# Shaping a nanobody against a helix-turn-helix protein

The target, a helix-turn-helix protein or one domain of it: MGKFPERLRKLREERKMKRYILSQVCGLHSDAIRRYERGESEPDLASIIAIANFFEVSLDYLVGRADYR

The starting binder, a nanobody of 125 residues: EVQLVESGGGLVQPGGSLRLSCAASGFTRPNVVRAWFRQAPGKEREGVSGIITSDGSTYYADSVKGRFTISSDNAKNTVYLQMNSLRPEDTAVYYCARGAPFGGIRLPEEYYAYWGKGTLVTVSS

Computed backbone of the complex, before any changes:
Amino acid sequence: MGKFPERLRKLREERKMKRYILSQVCGLHSDAIRRYERGESEPDLASIIAIANFFEVSLDYLVGRADYR
Amino acid sequence: EVQLVESGGGLVQPGGSLRLSCAASGFTRPNVVRAWFRQAPGKEREGVSGIITSDGSTYYADSVKGRFTISSDNAKNTVYLQMNSLRPEDTAVYYCARGAPFGGIRLPEEYYAYWGKGTLVTVSS
């Protein structure tokens, strides 16, 4: 389901974070968040868990399986 | 909802002491950086001190070293900033912030996702 790029962008923008900063704090390559938000690549399991943990949201919310965070 | 709430600010004379508290609620991850920033009127917000909650590692800006002490009560999800030997230049709104421990305690504010609303500290005779 394609909600992940949209939800990632929403979470990042709510915190007023730059893409490369979010990549760094999640332990990802600096370009990763940009690529995820543009739909140019998809995160592996470890990467999507790191993002969910950083924002304190469920994986189900992040990938679009749930509407509650 | 996740929330950080500062308390303990006030008016104090030079040389005095204050203890700030920052209570966190709604967060579930235990290993984080908790940090204090401050912003004086007309100035950019600057990092003051930080602590990694899992191992107790700390950082202090040079301007406060030896006068300020950060500590954490992990059971209460609360961090403290003990401020001794206060000077007029310590006058500022003090903010607590929460971020990730990757790369240690980061200085720039943009590495912190969550912020409190601040508590005013005024050091004046």

The target site comprises R15, I21, Q24, V25, C26, N53, F54 and F55 in helices, and M17, G27 and E56 in loops. Numbering runs sequentially along each chain and follows no antibody scheme. All structures here are models, and every effect on binding is a prediction drawn from them.

Each mutation is made in the binder, and each mutant is compared with the baseline, the best design up to that point. The first baseline is the starting nanobody, which the models cannot place on the target with confidence.

## The CDR1 and CDR3 loops

As a result of G103L in CDR3, predicted affinity holds about level. Leucine adds a nonpolar side chain where glycine has none and restricts the backbone. Neither version has a reliable placement on the target, so no contact can be assigned to it, and the baseline keeps glycine.

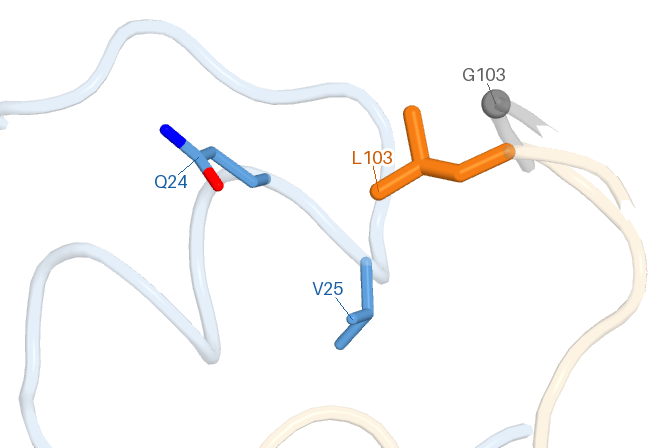
Binder mutation G103L near target Q24 and V25, with the old side chain in gray, the new one in orange and target residues in blue, as in all the close-ups. Each close-up shows one of several predicted models, with close polar atoms joined by dashes; the text counts only contacts that most of the models share.

Upon F27I+F102W+A113V, the complex is predicted to form less readily. The mutant trades an aromatic ring in CDR1 for a branched chain and enlarges two CDR3 side chains. Its position on the target remains uncertain, and the loss cannot be traced to any one of the three.

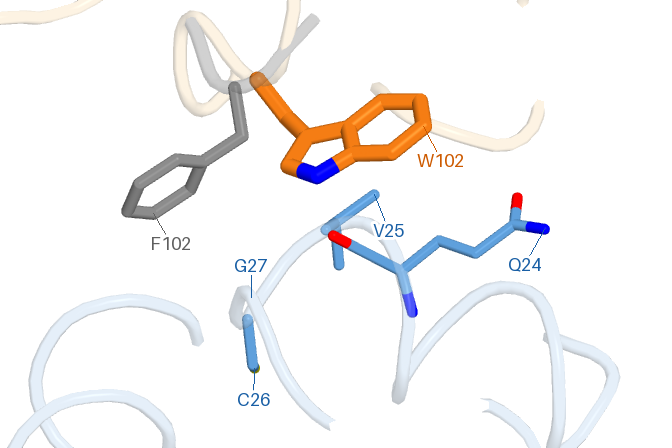
Binder mutation F102W beside target Q24, V25, C26 and G27.

With F27L+Y111G+Y114F, modelled binding comes out weaker than for the baseline. Position 27 in CDR1 loses its ring, while in CDR3 position 111 loses its whole side chain and position 114 only a hydroxyl. There is no dependable interface to inspect, and a joint result says little about each mutation alone.

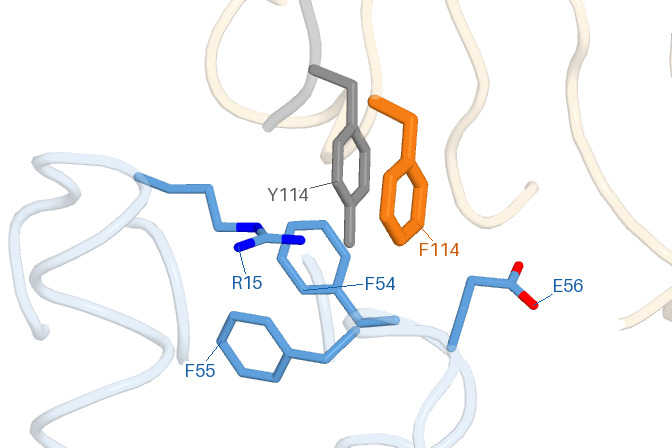
Binder mutation Y114F with target R15, F54, F55 and E56.

Taken alone, Y114E seems to hurt predicted binding. A flexible, negatively charged side chain replaces an aromatic one in CDR3. Charged groups are costly to bury, which may matter here, but the models settle on no binding mode that could confirm it.

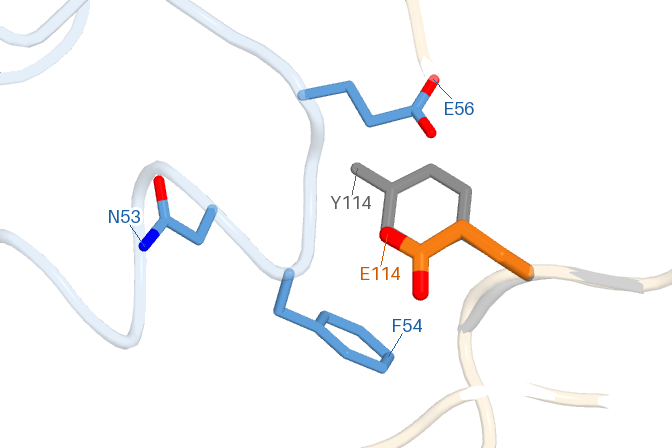
Binder mutation Y114E near target N53, F54 and E56, with the old binder superimposed on the new pose.

As a result of Y114L, computed affinity stays about the same. Leucine, like glutamate, gives up the ring, yet it carries no similar penalty, suggesting that this position accepts a nonpolar group more easily than an acidic one. The placement is still unresolved, and tyrosine stays.

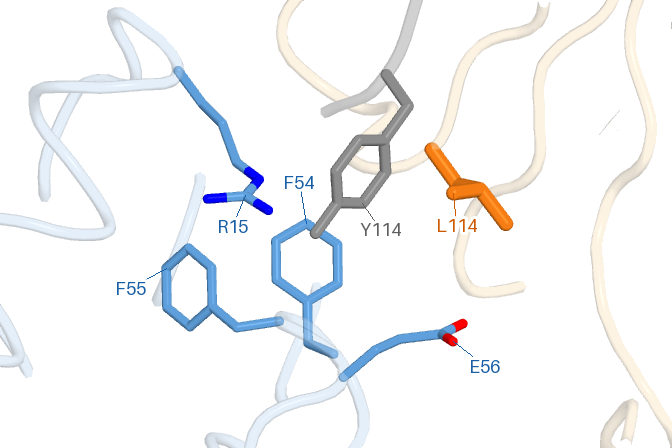
Binder mutation Y114L with target R15, F54, F55 and E56.

Upon R29K in CDR1, the complex is expected to form about as readily. Lysine preserves the positive charge and much of the reach of arginine, with fewer hydrogen-bond donors. Neither residue has contacts that can be trusted, and the baseline retains arginine.

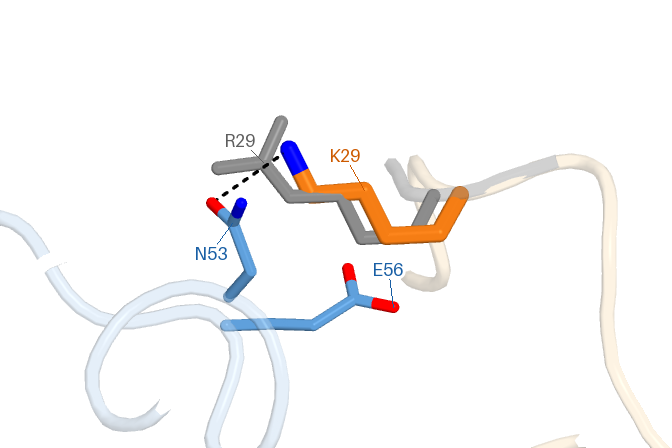
Binder mutation R29K near target N53 and E56.

With T28I, also in CDR1, predicted binding is weaker than for the baseline. Both side chains branch at the beta carbon, but isoleucine is larger and lacks a hydroxyl. The binder still finds no definite position, so contacts do not explain the decline.

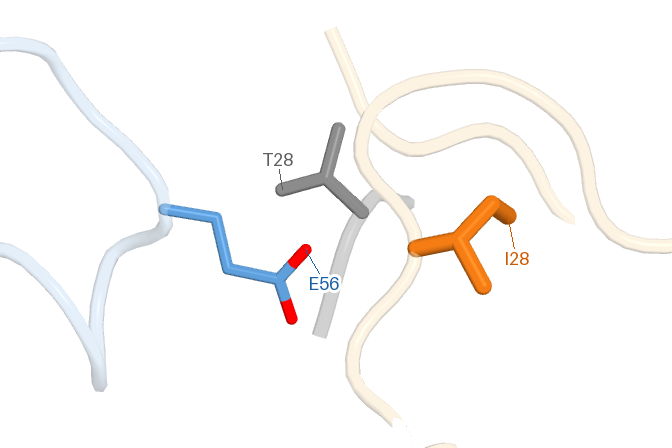
Binder mutation T28I near target E56.

On its own, R98L appears to harm modelled binding. It removes a positive charge from the base of CDR3, and with it any chance of pairing with an acidic group. That is one possible cause, though neither version docks clearly enough to show it.

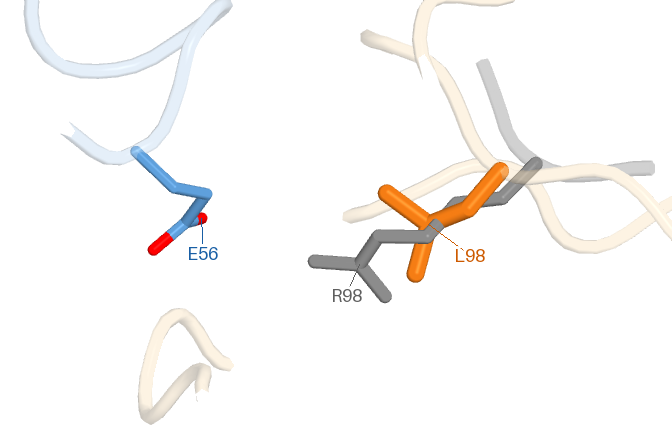
Binder mutation R98L near target E56.

## CDR3 and the helical surface

As a result of Y114F, predicted affinity increases, and this mutant becomes the baseline. A well-defined complex now appears, with binder F114 lying against target R15, F55 and E56. Only a hydroxyl has been removed. Since leucine was neutral and glutamate unfavorable, the inference is that this spot suits a flat aromatic ring without a polar tip. The same mutation was part of an earlier, poorer triple mutant, where its companions evidently masked the benefit.

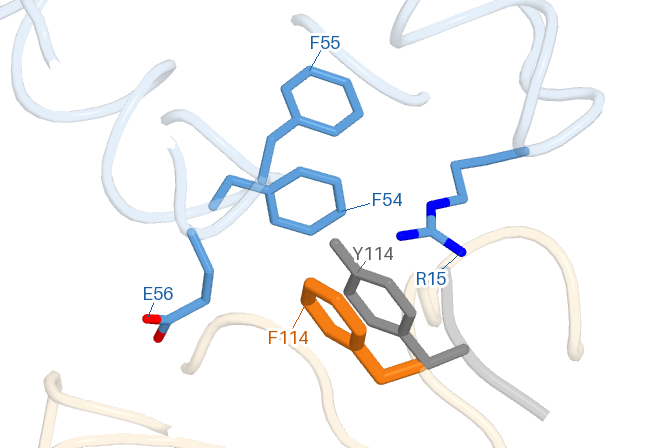
Binder mutation Y114F against target R15, F54, F55 and E56.

Upon A100V+F102R+A113F, the modelled complex forms less readily and loses its defined arrangement. In the baseline, binder A100 rests on target V25 and F54, and binder F102 on target G27. Binder A113 touches target F54 and makes a backbone hydrogen bond to target R15. Enlarging both alanines may crowd these close contacts, and arginine brings charge to a packing position, but the effects cannot be separated.

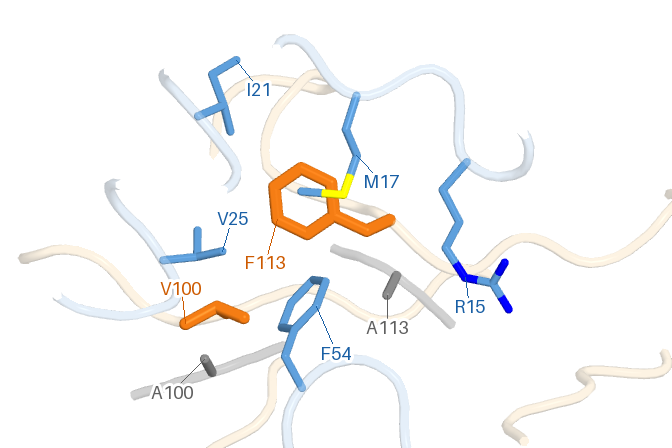
Binder mutations A113F and A100V with target R15, M17, I21, V25 and F54.

With A100V+Y111I, computed binding falls below the baseline, and the placement becomes uncertain. Binder Y111 ordinarily covers target I21 and V25 while forming a hydrogen bond to target Q24. Isoleucine remains nonpolar but has neither the reach nor the hydroxyl. Valine also adds bulk beside the same target V25, so either mutation could be responsible.

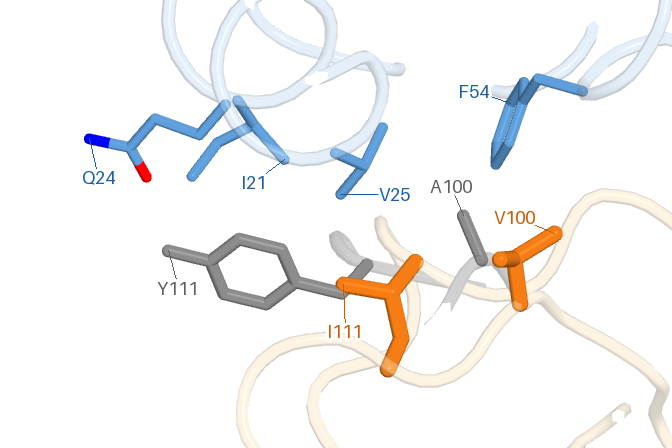
Binder mutations Y111I and A100V with target I21, Q24, V25 and F54.

The combination R98Y+F102Y+Y111F looks detrimental to predicted binding, and no reliable complex remains. Tyrosine at 98 cannot reproduce the salt bridge from binder R98 to target E56. Phenylalanine at 111 lacks the hydroxyl for bonding to target Q24, while position 102, previously against target G27, gains a hydroxyl. Losing the two polar links is a plausible cause, although neither loss is tested alone here.

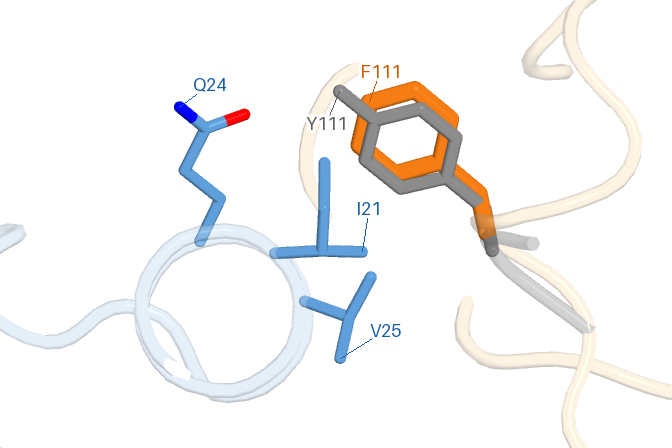
Binder mutation Y111F with target I21, Q24 and V25.

As a result of F27T+A100V, expected affinity decreases, and the binder no longer docks convincingly. Threonine removes the ring that binder F27 lays against target E56, and valine adds two methyl groups where alanine meets target V25 and F54. Two separate parts of the interface change at once, leaving the cause open.

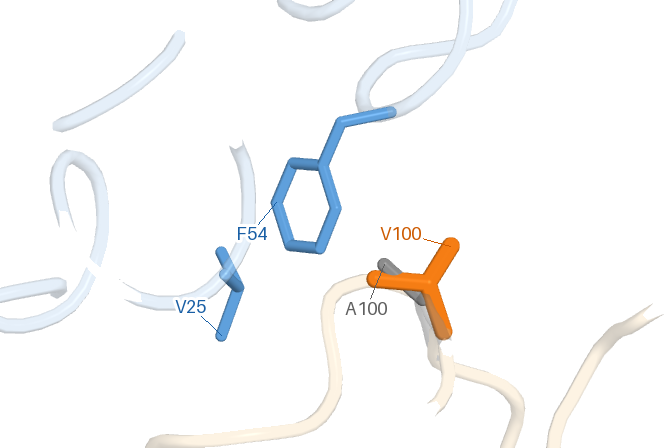
Binder mutation A100V beside target V25 and F54.

Upon Y111V, the complex is predicted to form less readily, again without a clear binding mode. This mutant isolates position 111. Valine is probably too short to span target I21 and V25, and its side chain cannot hydrogen-bond to target Q24. The result fits the poorer mutants carrying glycine, isoleucine or phenylalanine here, and the baseline keeps tyrosine.

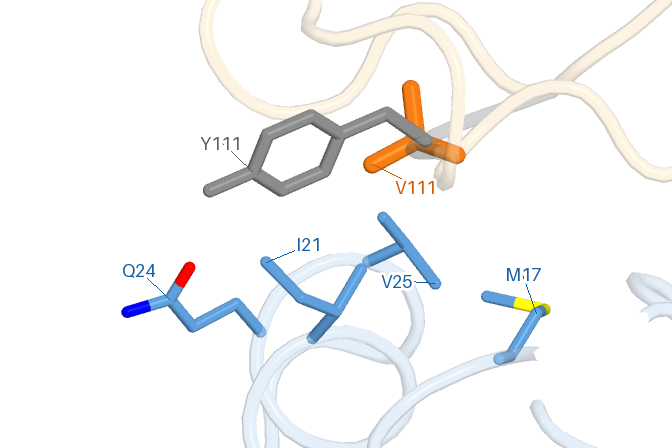
Binder mutation Y111V with target M17, I21, Q24 and V25.

## The surfaces around target E56 and V25

With F27L, modelled binding comes out stronger, and leucine joins F114 in the baseline. Phenylalanine at 27 sat against target E56, whereas leucine only grazes it. Binder V2 and R29 now contact that glutamate, R29 also through a backbone hydrogen bond, while binder F114 loses touch with it. The gain seems to be indirect, with the smaller side chain letting its neighbors approach.

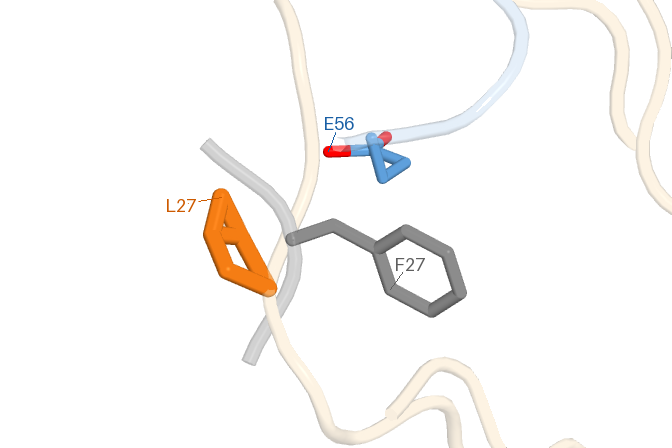
Binder mutation F27L beside target E56.

Tested singly, A100V seems to hurt predicted binding severely. Alanine fits against target V25 and F54, but with valine the models lose the defined complex. In this baseline the loop apparently cannot accommodate a branched side chain there. That may also have contributed to the earlier losses in mutants containing A100V.

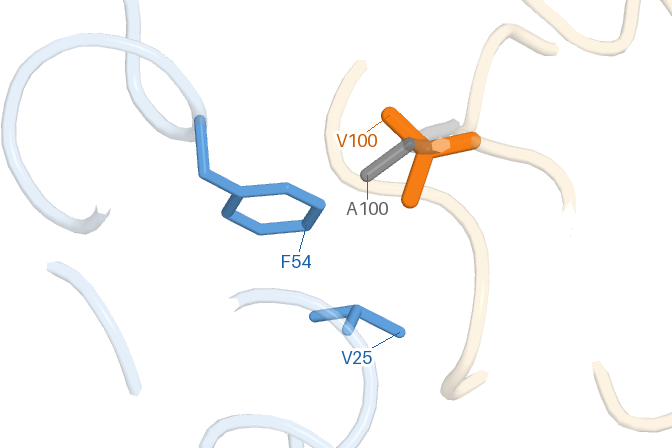
Binder mutation A100V next to target V25 and F54.

As a result of R34M+F102L+G103L, predicted affinity increases greatly, and all three mutations enter the baseline. Position 34 in CDR1 makes no lasting contact with the target as either arginine or methionine. Binder L102 only brushes target Q24, V25, C26 and G27, where phenylalanine rested on G27. Binder L103 settles against target Q24 and V25, supplying contact that glycine lacked.

Elsewhere, binder E1 gains a salt bridge to target R69, and binder F114 returns to target E56. Binder R98 loses its packing against E56 and a hydrogen bond to the backbone of target F54, and binder A100 leaves target V25. CDR3 appears to have shifted. The new leucine contact is an attractive explanation, but G103L alone was neutral in the starting nanobody, so the credit belongs to the set.

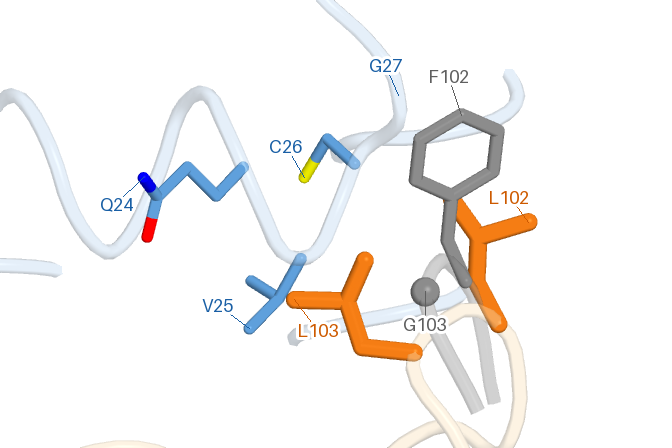
Binder mutations F102L and G103L with target Q24, V25, C26 and G27.

Upon L27T+A100V, the complex is predicted to form more readily, and both mutations are carried forward. Threonine makes a hydrogen bond to target E56, which leucine hardly reached. Valine contacts both target V25 and F54, where alanine had retained only F54. The gain comes despite losing the salt bridge from binder E1 to target R69 and the backbone hydrogen bond from binder R29 to target E56.

The same two residues, T27 and V100, were unfavorable before R34M+F102L+G103L was present. Those three mutations may have opened a space that valine now fills, although its share of the gain is not isolated.

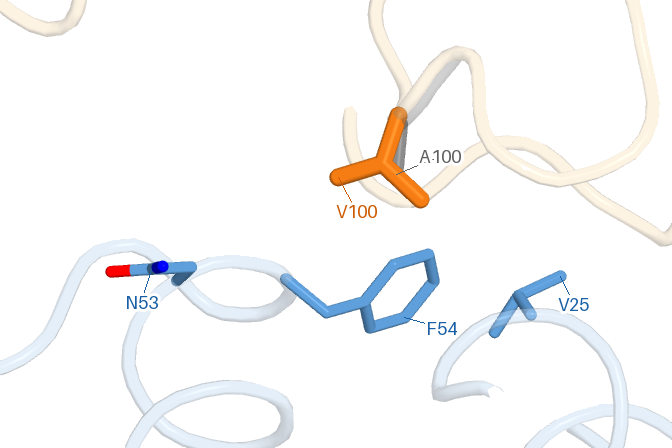
Binder mutation A100V with target V25, N53 and F54.

With T27F, computed binding comes out far weaker than for the baseline, so threonine stays. The restored ring lies against target E56 but cannot replace threonine's hydrogen bond. Binder T28 picks up hydrogen bonds to E56, one involving backbone, yet these do not compensate, and binder Y111 loses its packing against target Q24. Together with F27L, this suggests that an aromatic ring is a poor fit beside this glutamate.

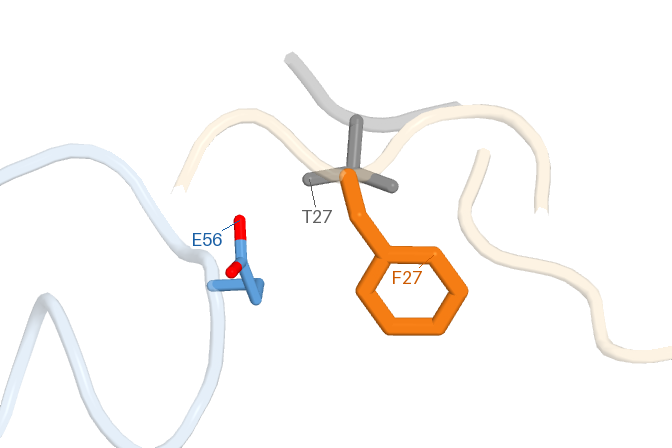
Binder mutation T27F beside target E56.

## The assembled interface

The best design overall carries F27T+R34M+A100V+F102L+G103L+Y114F. It is predicted to bind far better than the starting nanobody, through a confidently modelled interface.

Its sequence is: EVQLVESGGGLVQPGGSLRLSCAASGTTRPNVVMAWFRQAPGKEREGVSGIITSDGSTYYADSVKGRFTISSDNAKNTVYLQMNSLRPEDTAVYYCARGVPLLGIRLPEEYYAFWGKGTLVTVSS

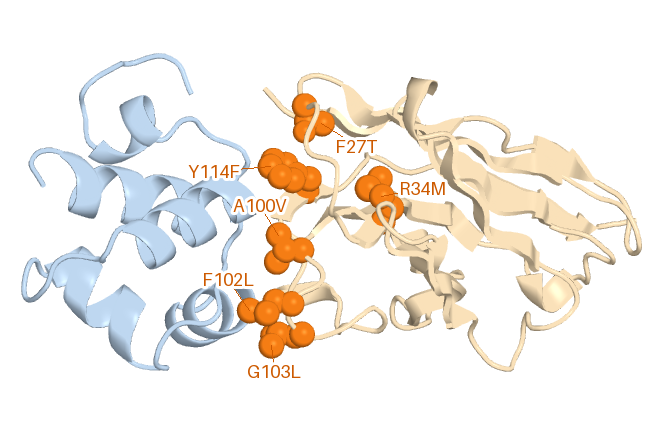
The whole final complex, with the target in pale blue, the binder in pale orange and the side chains that differ from the start as orange spheres.

## What this target asks of a binder

The predictions favor nonpolar cover from CDR3 over the target's helical surface. Binder F114 supplies an aromatic ring without a hydroxyl against target R15, F55 and E56. Binder Y111 spans target I21, Q24 and V25 and hydrogen-bonds to Q24, with binder E110 also touching I21. Binder L103 covers target Q24 and V25, and binder V100 meets target V25 and F54. Binder A113 lies against F54 and bonds through backbone to target R15, and it was enlarged only in combinations that fared worse.

Around target E56, the models favor polar partners: a positive charge at binder 98 for the salt bridge and a small hydroxyl-bearing residue at binder 27. Binder V2 and R29 also contact this glutamate, and R29 hydrogen-bonds to target N53.

The predictions argue against an aromatic ring at binder 27, an acidic residue at 114, a shortened side chain at 111 and removal of the charge at 98. Size at position 100 depends on its surroundings: alanine is favored with the original neighbors, and valine appears in an improved design only alongside T27, M34, L102 and L103.